Tuning an antibody against a Clostridium rhodanese homology domain

An arginine near the start of a helix, just past a short loop, marks this site on a Clostridium rhodanese homology domain. Glutamates and a tyrosine lie to one side, and a largely hydrophobic patch to the other. The binder is an antibody Fv, with heavy (HC) and light (LC) chains each numbered sequentially. All structures and binding outcomes here are computed, not measured.

Target: MNSLTSDEMTIKADDLDKLIDKINLIDIREDYEYDEGHVKGAKNIPMNDLIQEPEEYLDINEKYYIICHSGRRSDFTCRILRDAGYNVVDVLYGTEGYPGDLEIE

Starting design: VH: EVQLVESGGGLVQPGGSLRLSCAASGYTYKFSYINWVRQAPGKGLEWVGRILRGNGKTQYSGKFKGRFTISADTSKNTAYLQMNSLRAEDTAVYYCARRDPDGDYGEDVWGQGTLVTVSS VL: DIQMTQSPSSLSASVGDRVTITCRSSQSKNPLLLLFYLEWYQQKPGKAPKLLIYKASTLQSGVPSRFSGSGSGTDFTLTISSLQPEDFATYYCFQGKDPPLTFGQGTKVEIK

Predicted starting complex, target first:
């Protein structure tokens, strides 16, 4: 049986709060989007930077959760990163779908 | 539903100026680009420039160096294309188009176009 | 500046034919990012352009499945698997990655 099914590949933004203090959350939006509000604990690594040099930001032995505004960037980014061997979870519906309070810098 | 409507086109003499408007309505993500694209009669599409609505950052094709300026009034949900020192070769239909980074609802929204004719 | 070169400039084909239009980017400095920002547009006479395909291969909502996109690196293809009379139009590829953003020169498809 394959236990590496859909729950390992994706998570809904509204399920994120239960994990928020235990995960590596990467917000791949642009800095001006992140600065206007982001999920608590998220680190900002814009999609273009992350895709160009993933080894500068990610450890291949760690698990990361990837979030953007509504899911289009994170879906694309996760597909690229998985092909490169990284362990990533796509956060569906993005910060738009996140029910909790967003932090502001 | 997101809609874009251009206005302000018309007949203008060479050397003249004209300001085009792109009025947006409906839901839009704060950090959407409004692009200006033109098409001369019988020719292809040509990108003129864009403005990021959230912070007003602009970028331009170098072809129009210094002659065209893009701005926005967020209170009116409207972007503008100021065209100065117009030449006959600027005759075209001018479109505005919205693009969101995530491909949100209405990611491919174009106005109907407004015709600018530069003729003496 | 990234130049987008389409081929052919025009073509005539019969209803039911398979039509292929190619688009080549002058740069491949970051081909994965170009893929994300690579789009195909259809334009009919007197109308605004209409998005057919984004991310090089993802079909826009409401676009018939006979349209498809493929490619990677610097080479991209739009295919119409069975040409219909309503497909008479000009098609443009577009890169939205690096300003100045650029369209291909267009490919006019005429139905015999």
């Amino acid at each position: 049986m394959n236990s590496l099914t859909s729950d390992e590949m994706t998570i809904k933004a509204d399920d994120l709060d239960k994990l928020i203090d235990k995960i590596n959350l990467i917000d791949i939006r642009e800095d001006y989007e992140y600065d206007e509000g982001h999920v608590k604990g998220a680190k900002n690594i814009p999609m273009n930077d992350l895709i160009q040099e993933p080894e500068e930001y990610l450890d291949i032995n760690e698990k990361y959760y990837i979030i953007c505004h509504s899911g289009r960037r994170s879906d694309f980014t996760c597909r690229i990163l998985r092909d490169a061997g990284y362990n990533v979870v796509d956060v569906l519906y993005g910060t738009e779908g996140y029910p909790g309070d967003l932090e502001i810098e | 539903e997101v809609q874009l409507v251009e206005s302000g086109g018309g007949l203008v003499q060479p050397g003249g100026s004209l300001r085009l408007s792109c009025a947006a309505s409906g839901y839009t993500y704060k950090f959407s680009y409004i692009n200006w694209v033109r098409q001369a009669p019988g020719k292809g599409l040509e990108w003129v420039g864009r403005i990021l609505r959230g912070n007003g950052k602009t970028q331009y094709s170098g072809k129009f160096k210094g002659r065209f300026t893009i701005s926005a009034d967020t209170s009116k949900n409207t972007a503008y294309l100021q065209m100065n020192s117009l030449r006959a070769e600027d005759t075209a239909v001018y479109y505005c188009a919205r693009r969101d980074p995530d491909g949100d609802y209405g990611e491919d929204v174009w106005g109907q176009g407004t015709l600018v004719t530069v003729s003496s | 500046d990234i130049q987008m070169t389409q081929s052919p400039s025009s073509l005539s084909a019969s209803v039911g034919d398979r039509v292929t239009i190619t688009c080549r980017s002058s740069q491949s400095k970051n081909p994965l990012l170009l893929l994300f920002y690579l789009e195909w547009y259809q334009q009919k006479p007197g109308k605004a352009p209409k998005l057919l395909i984004y991310k090089a291969s993802t079909l826009q909502s409401g676009v018939p499945s006979r349209f498809s996109g493929s490619g990677s690196g610097t080479d991209f293809t739009l295919t119409i698997s069975s040409l219909q009379p309503e497909d008479f139009a000009t098609y443009y590829c577009f890169q939205g990655k690096d300003p100045p953003l650029t369209f291909g020169q267009g490919t006019k498809v005429e139905i015999k």

The arginine is target R73, which initially forms a salt bridge with HC D102. Residues marked HC or LC are the binder's, and all others are the target's. Each candidate is built on the best design so far and compared with it.

1. Consider HC K57→D + LC L32→I + LC F36→Y. Does it raise, lower or preserve predicted binding? It raises it. In CDR-L1, LC I32 keeps the leucine's contacts with I51 and I80 and adds F76, while LC Y36 retains M47, R73 and F76 but leaves R72. HC 57, in CDR-H2, has no lasting contact either way. A closer hydrophobic fit may help, though no change can be credited alone. All three carry forward.

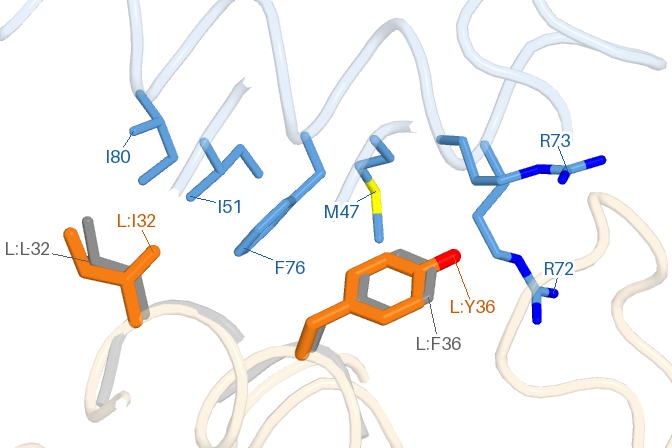
LC F36→Y and LC L32→I near target M47, I51, R73, F76 and I80, with old side chains gray, new ones orange and target residues blue. These views use one predicted model apiece and draw its polar contacts as dashes; the text counts only contacts that most of the models share.

2. If the design acquires HC D104→M, which way does binding move? Downward, in the prediction. This CDR-H3 aspartate hydrogen-bonds to the backbone of H69, S70, R72 and R73 and pairs with R73's charge. Methionine can do neither and settles against M47 and F76. The pose shifts and LC I32 loses its hydrophobic contacts, so the aspartate appears to be an anchor. It stays.

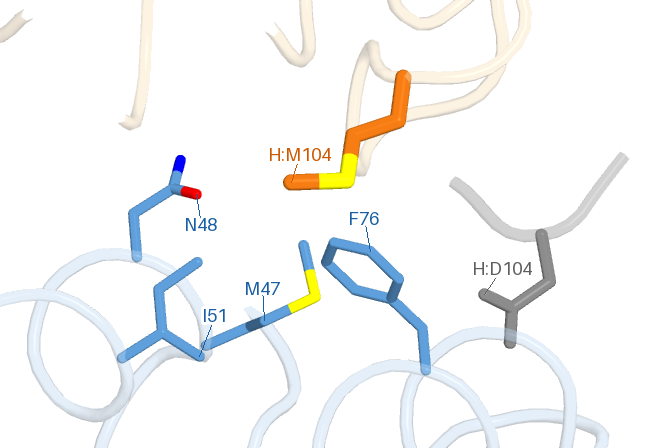
HC D104→M near target M47 and F76, with the old binder laid onto the new pose.

3. What does LC I32→G + LC Y37→W mean for binding? A large predicted reduction, with no reliable pose. Glycine removes the side chain covering I51, F76 and I80. Tryptophan replaces a tyrosine that lies against M47 and hydrogen-bonds to N48. Lost packing or added bulk could be responsible, and neither change is kept.

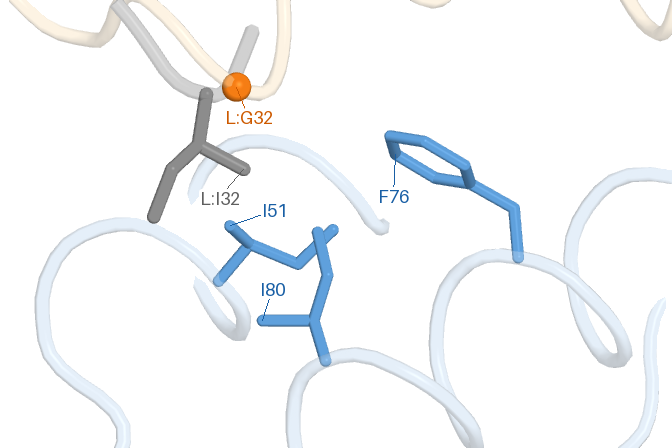
LC I32→G beside target I51, F76 and I80.

4. What is the expected outcome of HC D102→Y? Greatly improved binding. By now this CDR-H3 aspartate only grazes R73, whereas tyrosine rests against it and hydrogen-bonds to E30. An aromatic ring suits arginine's flat, charged end, and the hydroxyl can donate to a carboxylate, which plausibly explains the gain. HC Y105 also engages E33, while HC Y29 moves its hydrogen bond from E33 to E36. The change carries forward.

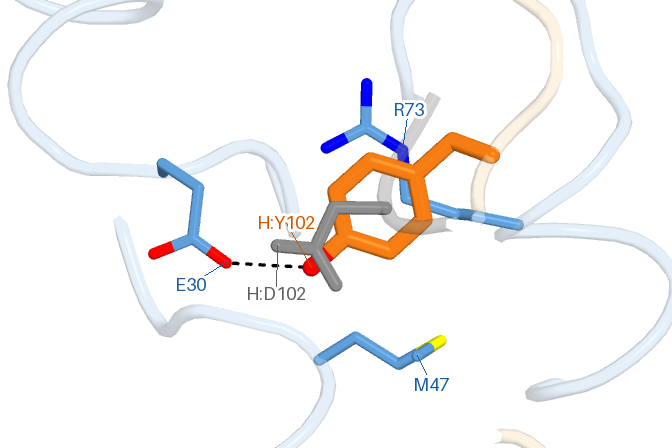
HC D102→Y with target E30, M47 and R73.

5. So if we introduce HC F31→L + HC D104→F + LC L33→Q, does predicted binding go down? Yes, steeply, and no dependable pose emerges. The candidate gives up a CDR-H1 ring against Y32 and E36, the aspartate's bonds to S70 and R73, and a nonpolar side chain against N48 and I51. Losing the aspartate fits the earlier setback, but the effects cannot be separated. We keep the best design so far.

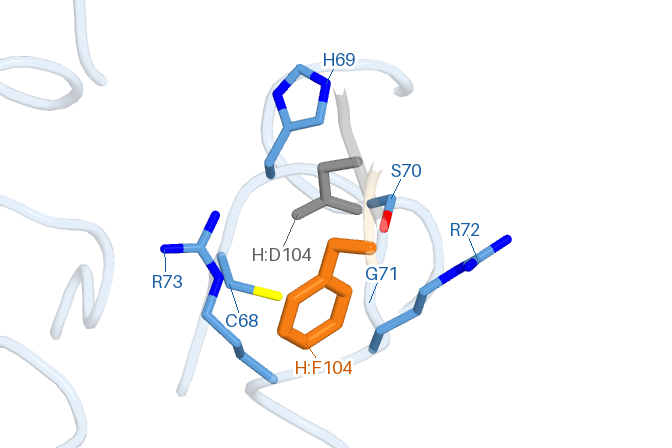
HC D104→F by target residues C68 to R73, laid onto the earlier pose.

6. In short, what should we expect from HC L52→V + LC K97→Y? Much weaker predicted binding. Valine in CDR-H2 still meets Y32, while LC 97 in CDR-L3 trades a faint touch on N48 for one on Q52. HC Y29 loses its hydrogen bond to E36, but other contacts appear, so the interface does not readily explain so large a fall. The pair is dropped.

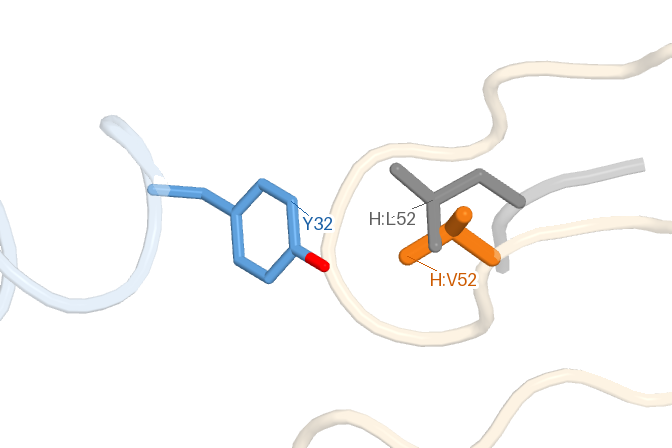
HC L52→V beside target Y32.

7. Consider HC G103→K + LC I32→L + LC L33→F. Where does predicted binding end up? Far lower, with the pose uncertain. The backbone of HC G103 hydrogen-bonds to R72, and lysine would bring bulk and positive charge near that arginine. The LC changes reshape the side chains covering N48, I51, F76 and I80. Any of these could contribute, and none is retained.

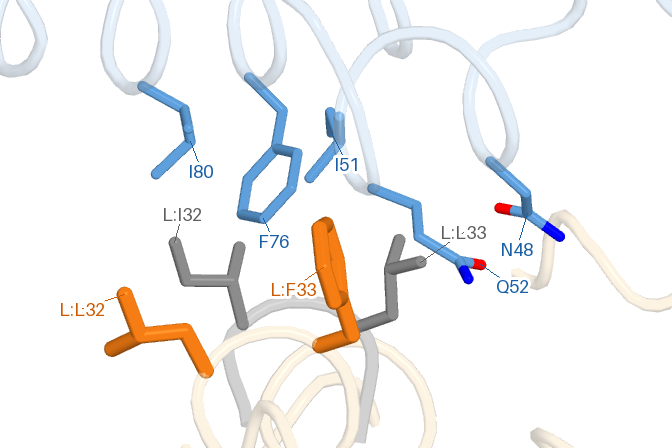
LC L33→F and LC I32→L near target N48, I51, F76 and I80, laid onto the earlier pose.

8. Suppose the design gains HC Y29→F + HC L52→Q + LC Y37→R. Which way would binding go? Sharply downward, by prediction, with no trustworthy pose. Phenylalanine lacks the hydroxyl that bonds to E36, glutamine puts a polar group against Y32, and arginine replaces the tyrosine bonded to N48. The blame cannot be assigned, and all three are discarded.

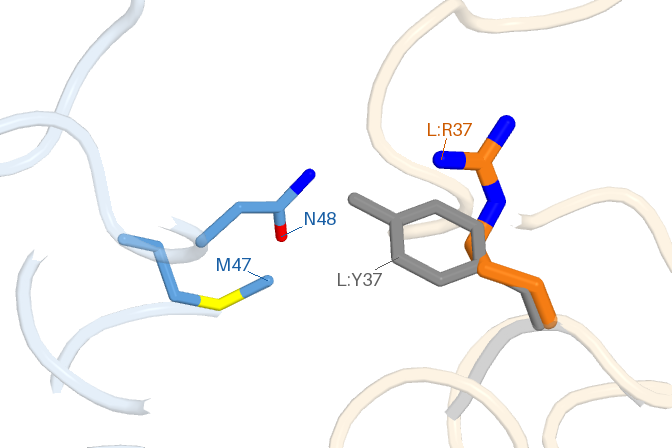
LC Y37→R near target M47 and N48, laid onto the earlier pose.

9. How does HC R53→T + LC K97→Y affect binding? It is predicted to enhance it. HC 53, in CDR-H2, makes no persistent contact before or after, and LC Y97 merely brushes Q52, as the lysine did N48. HC D104 even ends up near the like-charged E33. The contacts do not explain the gain, but both changes carry forward, and LC Y97 is evidently tolerable in this combination.

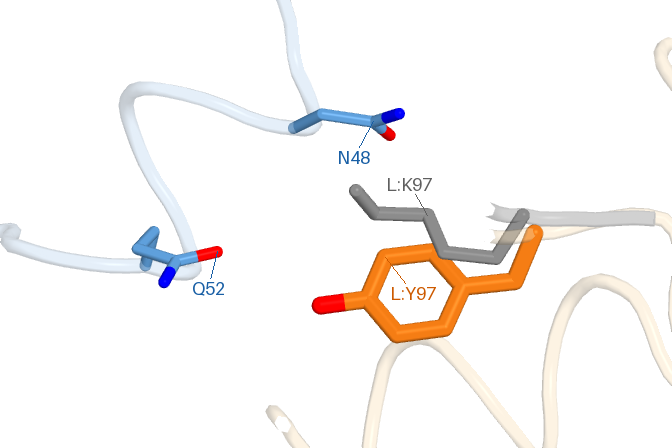
LC K97→Y near target N48 and Q52.

10. What is the likely outcome of HC Y102→R + LC I32→E + LC Y36→A? Greatly diminished predicted binding, without a settled pose. Arginine would face R73's like charge, glutamate would sit among I51, F76 and I80, and alanine removes the ring against M47 and F76. Each is a plausible mismatch, and the candidate is set aside.

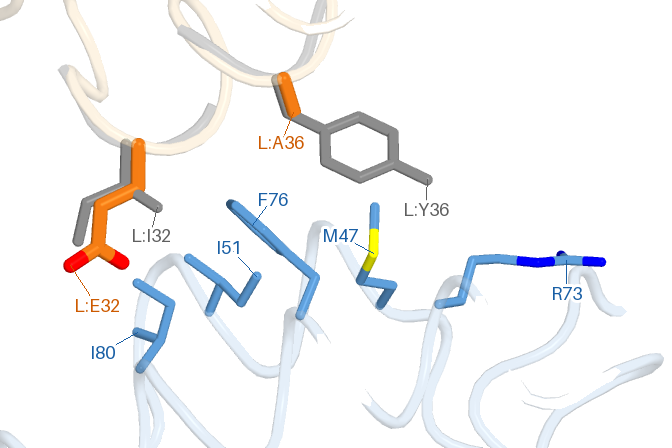
LC I32→E and LC Y36→A near target M47, I51, F76 and I80, laid onto the earlier pose.

11. If we make HC G103→T + LC Y36→L, does predicted binding fall? Yes, by a lot. The antibody adopts another pose, in which HC T103 lacks glycine's backbone bond to R72 and scarcely reaches R73. LC 36 leaves M47 and F76 for S70, G71 and R72. The earlier fit may need glycine's flexibility, tyrosine's ring or both, so both stay.

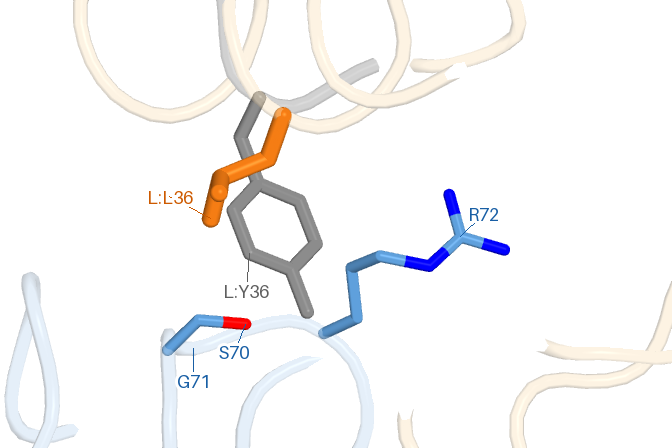
LC Y36→L by target S70, G71 and R72, with the old binder laid onto the new pose.

12. Briefly, what effect should HC D104→N have? It is expected to weaken binding severely, and the pose becomes unreliable. The aspartate sits against H69, hydrogen-bonds to S70 and forms a salt bridge with R73. Asparagine has nearly the same shape but no charge. Together with the methionine result, this suggests that the negative charge matters, despite nearby E33. Aspartate remains.

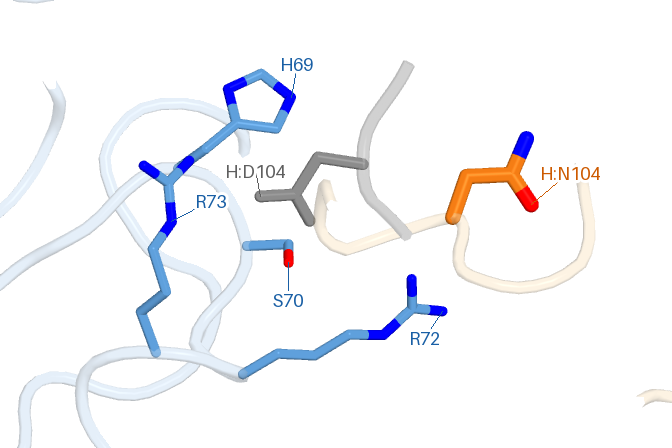
HC D104→N with target H69, S70, R72 and R73, laid onto the earlier pose.

13. Consider HC Y102→T. Does predicted binding rise, fall or hold? It falls. Threonine still contacts R73 but loses the hydrogen bond to E30. Like the original aspartate, it is probably too short to span both residues, so tyrosine stays.

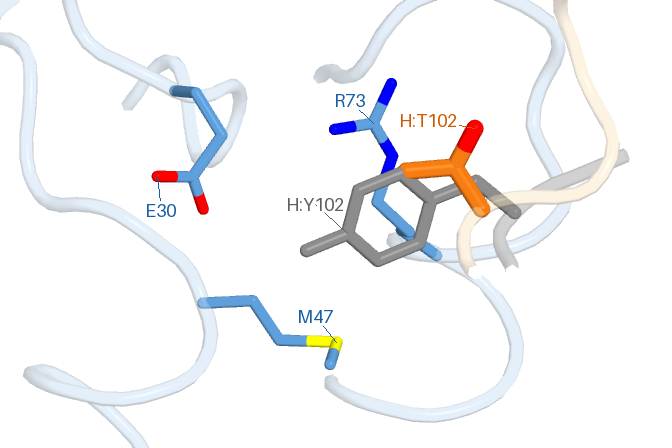
HC Y102→T with target E30, M47 and R73.

14. Were the design to take on HC G103→Y + LC L33→M + LC Y36→S, where would binding move? Far downward, in the prediction. In a different pose, HC Y103 lies on M47 and F76, formerly LC Y36's partners, instead of bonding to R72. LC M33 leaves N48 and I51 for G71, and LC S36 hardly meets R72. The new contacts apparently cannot replace the old, and nothing carries forward.

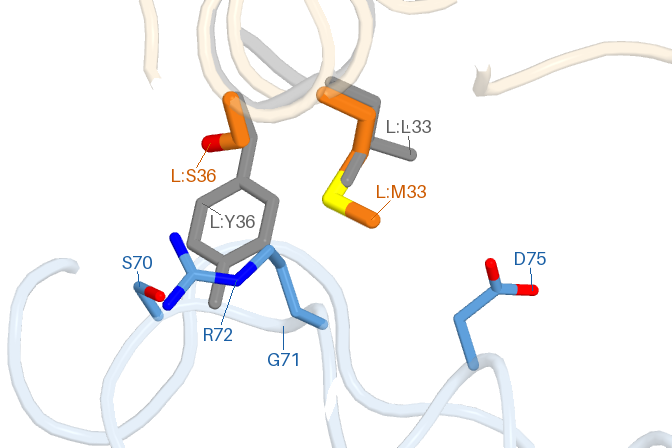
LC L33→M and LC Y36→S near target S70, G71, R72 and D75, with the old binder laid onto the new pose.

15. What is the consequence of LC L33→F alone? Strongly reduced predicted binding. Phenylalanine keeps N48 and I51 and adds Q52, but LC I32 loses I51 and LC Y37 no longer rests against N48. The larger ring seems to displace its neighbours, so leucine is retained.

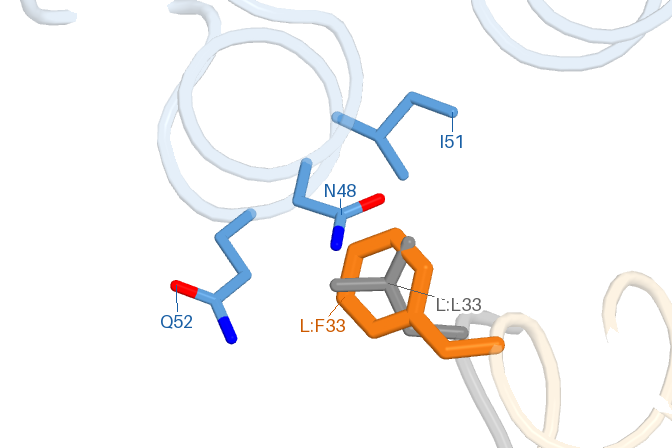
LC L33→F against target N48, I51 and Q52.

16. What outcome is expected from HC L52→V alone? Diminished binding. Both side chains touch Y32, and HC Y33 and HC N55 now reach it too, so lost contacts do not explain the decline. Leucine's longer reach may give a better fit, which would also suit the earlier valine candidate. Leucine stays.

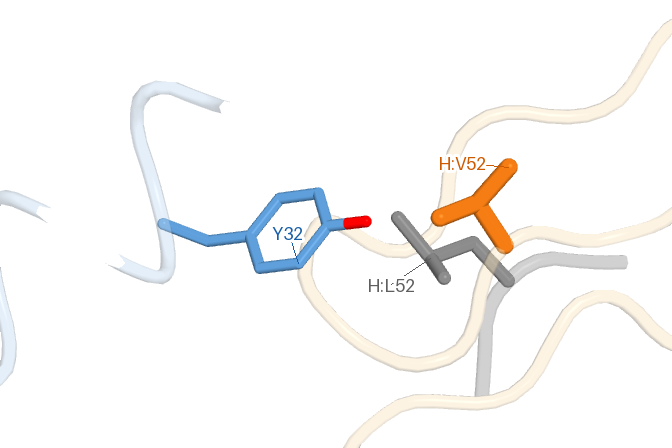
HC L52→V against target Y32.

The best design overall is candidate 9, with a confidently modelled interface and far better predicted binding than the start. It carries HC R53→T + HC K57→D + HC D102→Y + LC L32→I + LC F36→Y + LC K97→Y.

Final design: VH: EVQLVESGGGLVQPGGSLRLSCAASGYTYKFSYINWVRQAPGKGLEWVGRILTGNGDTQYSGKFKGRFTISADTSKNTAYLQMNSLRAEDTAVYYCARRDPYGDYGEDVWGQGTLVTVSS VL: DIQMTQSPSSLSASVGDRVTITCRSSQSKNPILLLYYLEWYQQKPGKAPKLLIYKASTLQSGVPSRFSGSGSGTDFTLTISSLQPEDFATYYCFQGYDPPLTFGQGTKVEIK

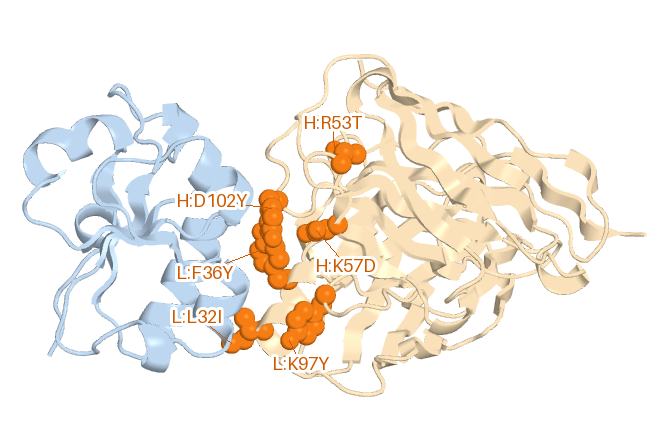
The final complex, with the target pale blue, the binder pale orange and side chains that differ from the start as orange spheres.

Around R73, the predictions favor a tyrosine at HC 102 that also reaches E30, and a charged aspartate at HC 104 that also bonds to S70. HC G103 bonds to R72 through its backbone, and HC Y105 engages E33 and H69. On the acidic flank, HC Y29 and HC F31 meet E36, and leucine is preferred to valine at HC 52, against Y32.

On the hydrophobic patch, the favored arrangement has LC I32 on I51, F76 and I80, LC L33 on N48 and I51, LC Y36 on M47 and F76, and LC Y37 bonded to N48. Single changes argue against neutralising HC 104, shortening HC 102 or HC 52, and putting phenylalanine at LC 33. The predictions also disfavor enlarging HC G103, shrinking LC Y36 and putting glycine or glutamate at LC 32, though that evidence comes only from combined changes.